# Side-chain edits at a nanobody interface with an ester cyclase

Target, an ester cyclase: MELMQTLDDAWNAQDIDTFNSRHHEDVVVRWPGKPETHGQHNHEAEARDFFKAFPDQRLGNRPYKVLFASGDWTCSIARFTGTMTGPMTGPDGNEIPPTGKSFDVDFCTVARWVDGKIAEENLFYDLTTFMKQIGLA

Starting nanobody (both chains are numbered sequentially): QVQLVESGGGLVQAGGSLRLSCAASGSTSGIIGVGWYRQAPGKQRELVATIIVFGFILYADSVKGRFTISRDNAKNTVYLQMNSLKPEDTAVYYCRHLLYRSGENYDYWGQGTQVTVSS

Computed backbone of the complex, before any changes:
Amino acid sequence: MELMQTLDDAWNAQDIDTFNSRHHEDVVVRWPGKPETHGQHNHEAEARDFFKAFPDQRLGNRPYKVLFASGDWTCSIARFTGTMTGPMTGPDGNEIPPTGKSFDVDFCTVARWVDGKIAEENLFYDLTTFMKQIGLA
Amino acid sequence: QVQLVESGGGLVQAGGSLRLSCAASGSTSGIIGVGWYRQAPGKQRELVATIIVFGFILYADSVKGRFTISRDNAKNTVYLQMNSLKPEDTAVYYCRHLLYRSGENYDYWGQGTQVTVSS
């Protein structure tokens, strides 16, 4: 459980090197409504895109709303917030200008750890609510 | 302005497949959503599938696992691959583009293409 805590500390600090190092090279990341992300490098790119759009984003990991482990698996629920003050990549690959609007949702992470790194990561949140909150729905 | 032209509709037997296409032309800056809606006689227009920001995709529960939305950015074309079609999929299918410009959202709709699934 300490590994999950310090991973999200790195996410909140936007410490890409630490964040990336906590994932296996061949990590599989599953998102709601999106094809699986394969590989550490591709998941890093997702994180960089998100930080660009939401520079003030934060996961509430101290404490989490929920945190537990069973075997090699961890499950967390955190309050996830941010304001769209940066641009975002649209479905056609072009940039969308910032809306200046904020999101506030619960974010659930279910991860399988191998040798201190995530091999498999499952991410859940209310995508419809997120889009409405940031003014893009 | 944005113009949307749908194609690929028609009559098909239950269990069959169709592929819809929607070509977009004109001023397409600020696209935040591209997708498909449908309307059966006497019913409200409903979401079928949409691609939104960050590449996320929303499907109606009734079509998950059977329909696949995709986009060819070079052709400014969005597709809907419809497999395992059922009579309840019979509707006019509309292409929708949602744009964010100057702090406002703008909807654009195609004229619609009929899909009829016979039992």

Every structure and effect reported here comes from computational prediction, not from measurement.

## Y100N

The first candidate, Y100N in CDR3, is computed to be unfavorable relative to the starting design. The binder's Tyr100 lies against Pro97, Thr99 and Leu136 in the target's loops, whereas asparagine retains only Leu136. A short polar side chain probably cannot cover this largely nonpolar surface as a ring does.

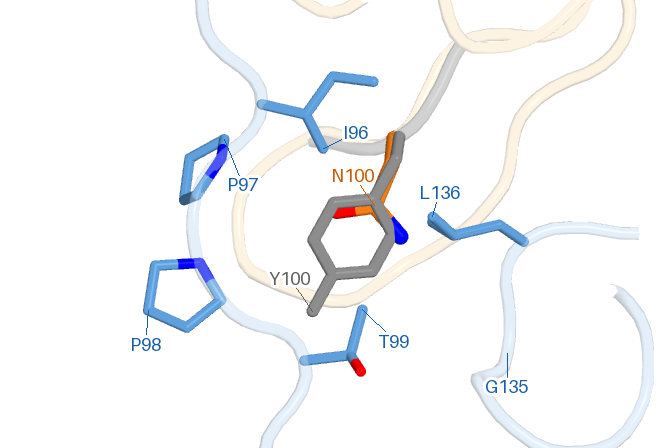
Y100N near target Pro97, Thr99 and Leu136, with the old side chain gray, the new one orange and target residues blue. Dashes in these pictures mark polar contacts in a single prediction; the text goes by what most predictions agree on, which may be fewer bonds.

## I52T/V53I/F54L/Y100W

The calculation strongly disfavors I52T/V53I/F54L/Y100W, which alters CDR2 and CDR3. The original CDR2 residues cover a hydrophobic region of the target, including Phe50, Met88, Ile96, Leu127 and Met131. The candidate cannot be placed reliably, so its contacts are unknown, and no single edit can be blamed.

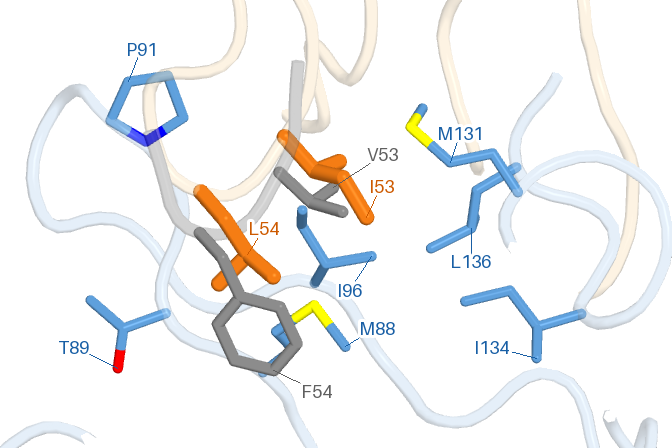
V53I/F54L with target Met88, Ile96 and Met131.

## V53T

On its own, V53T is computed to be unfavorable. The binder's Val53 sits among target Met88, Ile96 and Met131. Threonine has nearly the same shape but replaces a methyl with a hydroxyl, which is plausibly costly to bury there. The candidate's position on the target is too uncertain to confirm this.

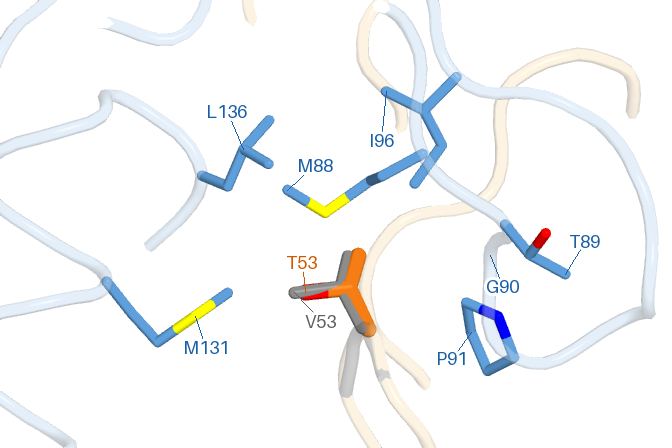
V53T with target Met88, Ile96 and Met131.

## I51N

I51N, in CDR2, is computed to be neutral and is not retained. The binder's Ile51 rests on target Pro91, which asparagine only grazes, and neighboring contacts shift. This nonpolar contact therefore seems dispensable.

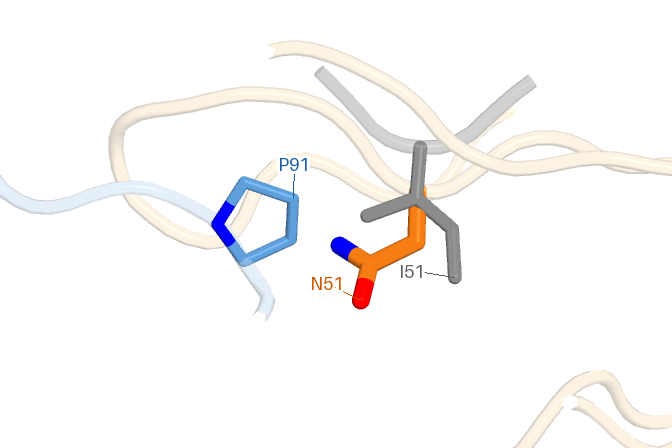
I51N beside target Pro91.

## Y100K

Y100K is disfavored by the calculation. Lysine reaches target Leu136 and Ala137 but gives up Pro97 and Thr99, and a new backbone hydrogen bond between binder Gly30 and target Glu95 does not rescue the candidate. As with asparagine, the likely cost is losing the ring's broad contact.

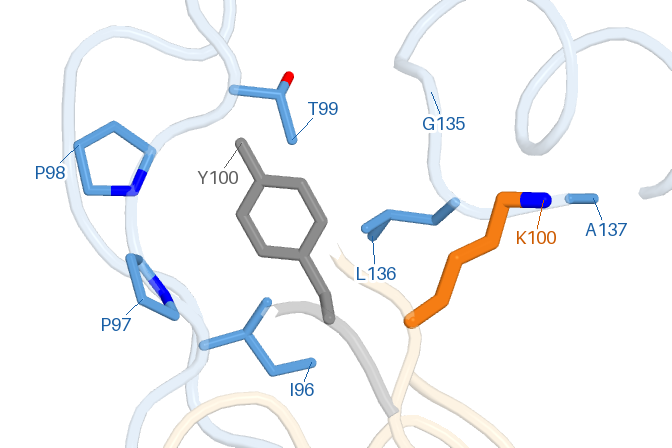
Y100K with target Pro97, Thr99, Leu136 and Ala137.

## F56I

The calculation is essentially indifferent to F56I, in CDR2, and phenylalanine stays. The binder's Phe56 contacts target Trp31, Lys34, Tyr125 and Leu127. Isoleucine keeps Lys34 and Leu127 and trades the aromatic partners for Gly33, suggesting that a branched nonpolar group can stand in for the plain ring.

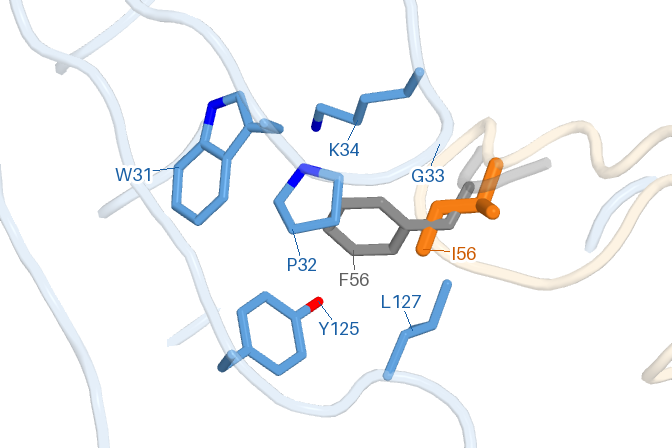
F56I with target Trp31, Gly33, Lys34, Tyr125 and Leu127.

## F56Y

F56Y is computed to be favorable and enters the working design. Tyrosine preserves the contacts with target Lys34, Tyr125 and Leu127, exchanges Trp31 for Gly33, and forms a hydrogen bond to Tyr125. That bond, available to neither the phenylalanine nor the isoleucine side chain, is the likeliest source of the gain. It comes despite lost contacts elsewhere in CDR2.

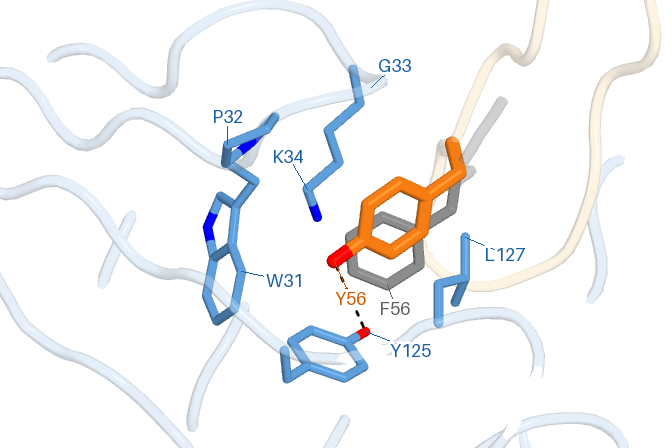
F56Y with target Gly33, Lys34, Tyr125 and Leu127.

## I32V

The calculation favors I32V, in CDR1, and it joins Tyr56 in the working design. Both side chains lie against target Ile96 and Leu136, so the contacts do not explain the improvement. Valine, one carbon smaller, may simply fit more comfortably.

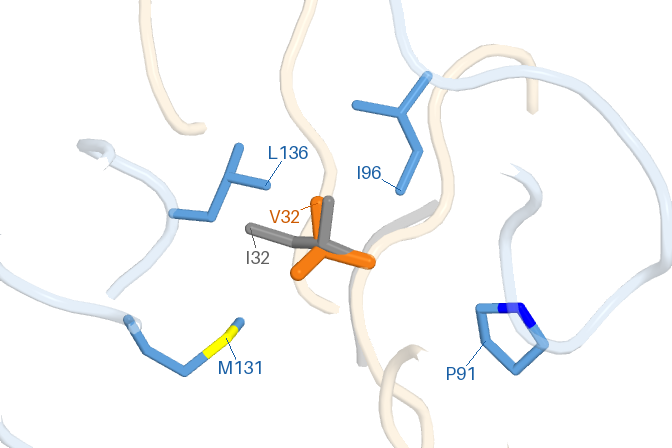
I32V with target Ile96 and Leu136.

## L58I

L58I, in CDR2, makes no appreciable computed difference and is set aside. In the working design, Leu58 only brushes target Gly33 and Leu127, and isoleucine makes no persistent contact. There is apparently little to lose at this edge of the interface.

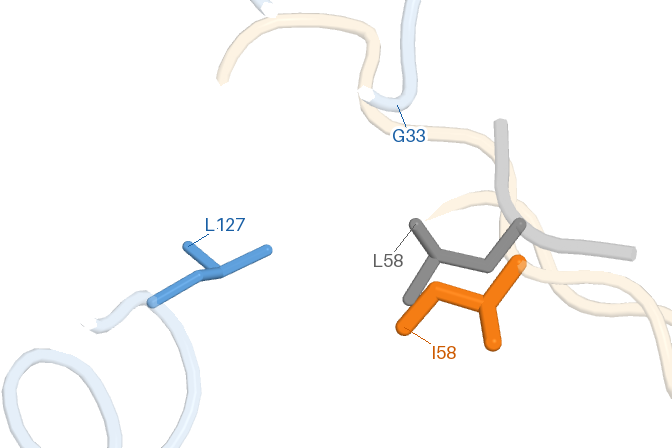
L58I near target Gly33 and Leu127.

## G33S/Y56N/L58P/Y100L

The combination G33S/Y56N/L58P/Y100L is computed to be unfavorable. The binder's Ser33, like the glycine before it, scarcely meets target Pro91, while its Pro58 settles against target Leu127. Binder Asn56 keeps only Leu127, losing the hydrogen bond to Tyr125, and binder Leu100 keeps only Pro97. The loss of both tyrosines is a plausible cause, although the edits are not separated.

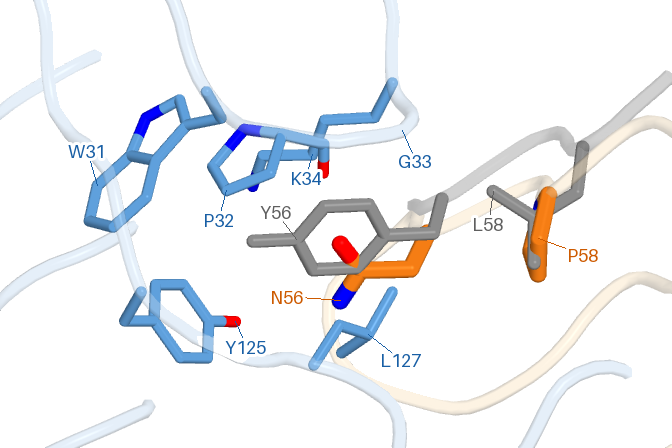
Y56N/L58P with target Gly33, Lys34, Tyr125 and Leu127.

## G30L

G30L, in CDR1, is disfavored by the calculation. The binder's Gly30 skims target Glu95 and Ile96. Leucine gains a contact with target Pro97, but binder Val32 comes away from Ile96. The added bulk, or the loss of glycine's backbone freedom, may unsettle the loop.

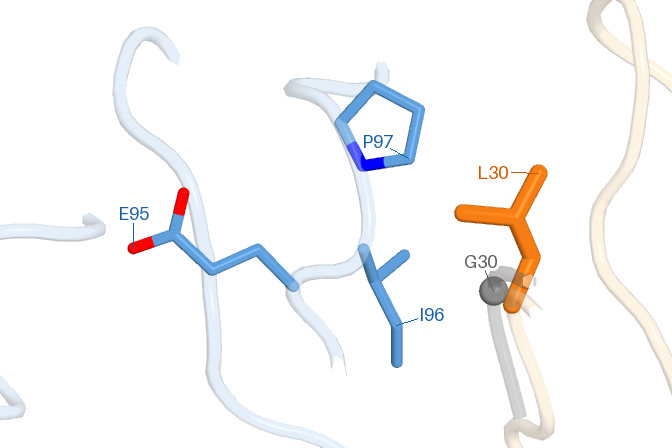
G30L with target Glu95, Ile96 and Pro97.

## G30T/F54Y/G55N/Y56F

Taken together, G30T/F54Y/G55N/Y56F is computed to be unfavorable. The binder's Thr30 and Asn55 make only glancing contacts. Its Tyr54 hydrogen-bonds to the backbones of target Asp49 and Thr89, but loses the phenylalanine's contacts with target Phe50 and Phe130 and its backbone bond to Lys34. Binder Phe56 also gives up the bond to Tyr125. Either aromatic exchange could contribute, and the new hydrogen bonds bring no net benefit.

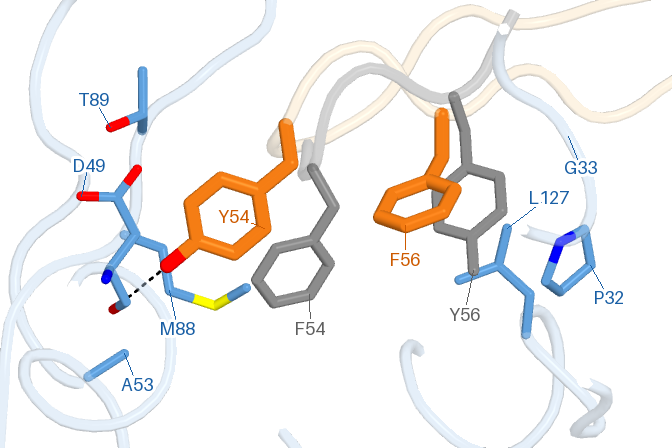
F54Y/Y56F with target Asp49, Met88, Thr89 and Leu127.

## T28I/I31L/I52L/V53P

T28I/I31L/I52L/V53P, spanning CDR1 and CDR2, is favored by the calculation, and all four edits pass into the working design. The binder's Ile28 remains marginal to target Asp92, its Leu31 still covers Pro91 and Asp92, and its Leu52 loosens contact with Leu127. Binder Pro53 meets target Met88 and Met131 as valine did, and in CDR3 Leu98 picks up target Ala137.

These modest shifts do not account for the gain. Proline may stiffen CDR2 while keeping it nonpolar, but no edit can be credited individually.

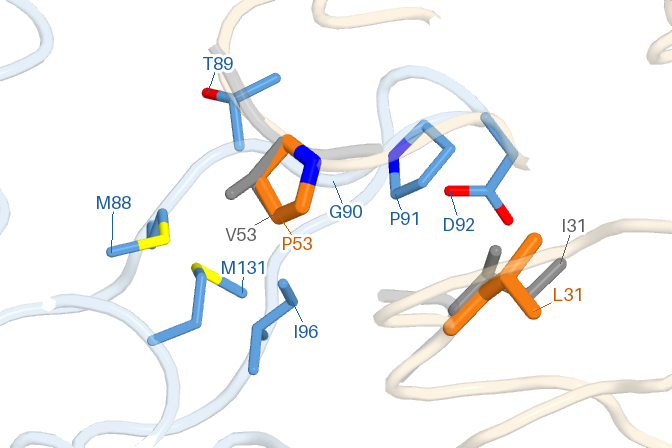
I31L/V53P with target Met88, Pro91, Asp92 and Met131.

## P53G

The calculation disfavors P53G. Glycine abandons target Met88 and Met131 and makes only faint contact with Thr89, Gly90 and Pro91. Together with the threonine result, this suggests that binder position 53 needs a nonpolar side chain against the methionines, though greater loop flexibility could also play a part.

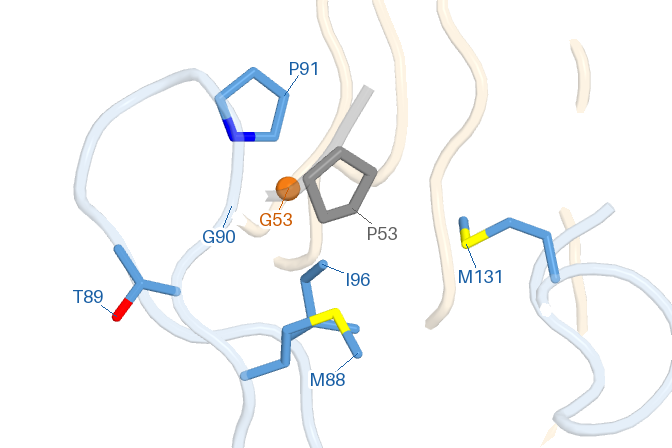
P53G with target Met88, Thr89, Gly90, Pro91 and Met131.

## G30H/L31R/G33M/Y100N

G30H/L31R/G33M/Y100N is computed to be strongly unfavorable. The binder's Arg31 forms a salt bridge with target Asp92 but leaves Pro91, and framework Asn73 loses its hydrogen bond to the Asp92 backbone. Binder His30 reaches target Pro97, Met33 hardly engages Pro91, and Asn100 again holds only Leu136. Y100N, already disfavored alone, probably contributes, and the salt bridge does not compensate for the combined changes.

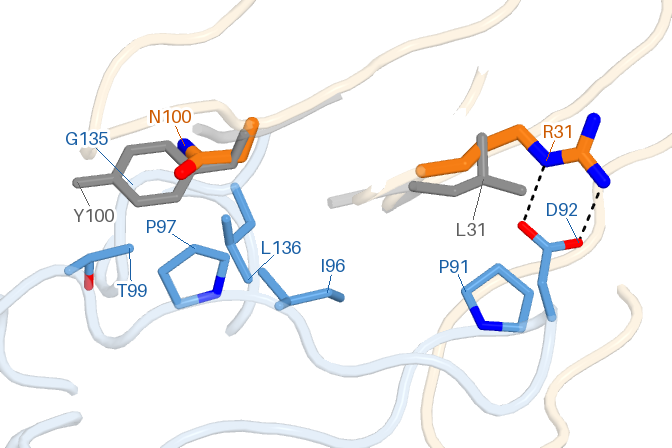
L31R/Y100N with target Pro91, Asp92, Pro97 and Leu136.

## I28T/V32I/Y56F/Y100L

The calculation disfavors I28T/V32I/Y56F/Y100L by a wide margin. The binder's Thr28 and Ile32 keep their predecessors' contacts, but its Phe56 loses target Tyr125, and its Leu100 only skims the surface that tyrosine covered. Hydrogen bonds from binder Phe54 to target Lys34 and from binder Asn105 to the target's Gly135 backbone also disappear. The candidate reverses two individually favored edits while removing the ring at position 100, so the cost is probably shared.

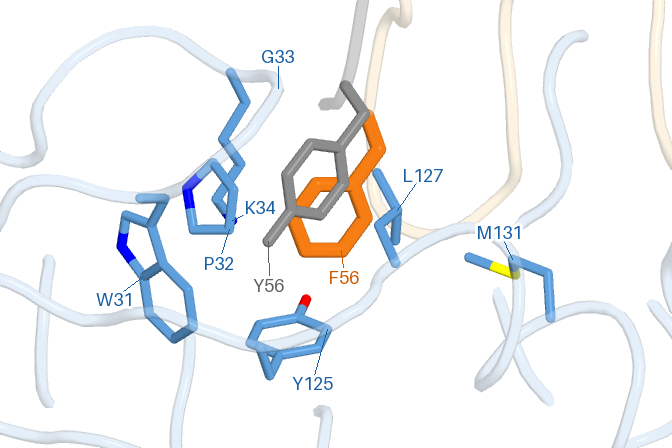
Y56F with target Trp31, Lys34, Tyr125 and Leu127.

## The resulting design

The best design overall carries T28I/I31L/I32V/I52L/V53P/F56Y. The calculation favors it strongly over the starting nanobody, although its predicted interface is only moderately certain.

Final sequence: QVQLVESGGGLVQAGGSLRLSCAASGSISGLVGVGWYRQAPGKQRELVATILPFGYILYADSVKGRFTISRDNAKNTVYLQMNSLKPEDTAVYYCRHLLYRSGENYDYWGQGTQVTVSS

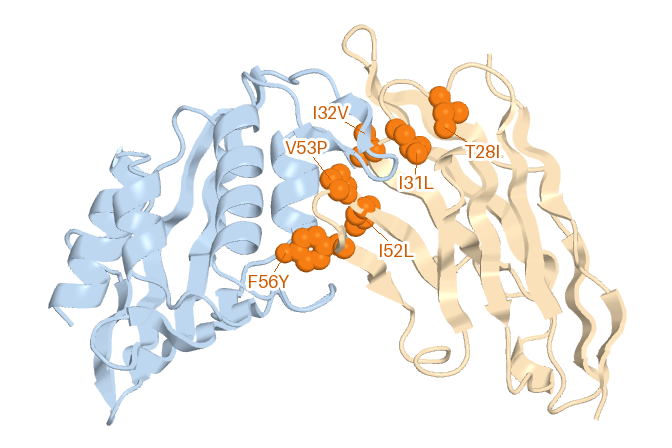
The final complex, with the target pale blue, the binder pale orange and side chains that differ from the start as orange spheres.

## What the predictions favor against this target

The predictions favor a largely nonpolar interface centered on CDR2. Binder position 53 suits a compact hydrophobic residue, proline or valine, against target Met88 and Met131. Beside it, binder Phe54 lies against target Phe50, Met88 and Phe130, although it is never edited alone. At position 56, tyrosine is preferred, apparently because it combines ring packing with a hydrogen bond to target Tyr125.

In CDR1, valine is favored over isoleucine at position 32, facing target Ile96 and Leu136, while an aliphatic residue at position 31 covers target Pro91. In CDR3, Tyr100 spans target Ile96, Pro97, Thr99 and Leu136, and no candidate replacing it is favored. Binder positions 51 and 58 tolerate the single edits tried there.

The calculations argue against threonine or glycine at binder position 53, asparagine or lysine at position 100, and leucine in place of Gly30. They also suggest that a new hydrogen bond or salt bridge is a poor trade when it comes with the loss of established nonpolar packing.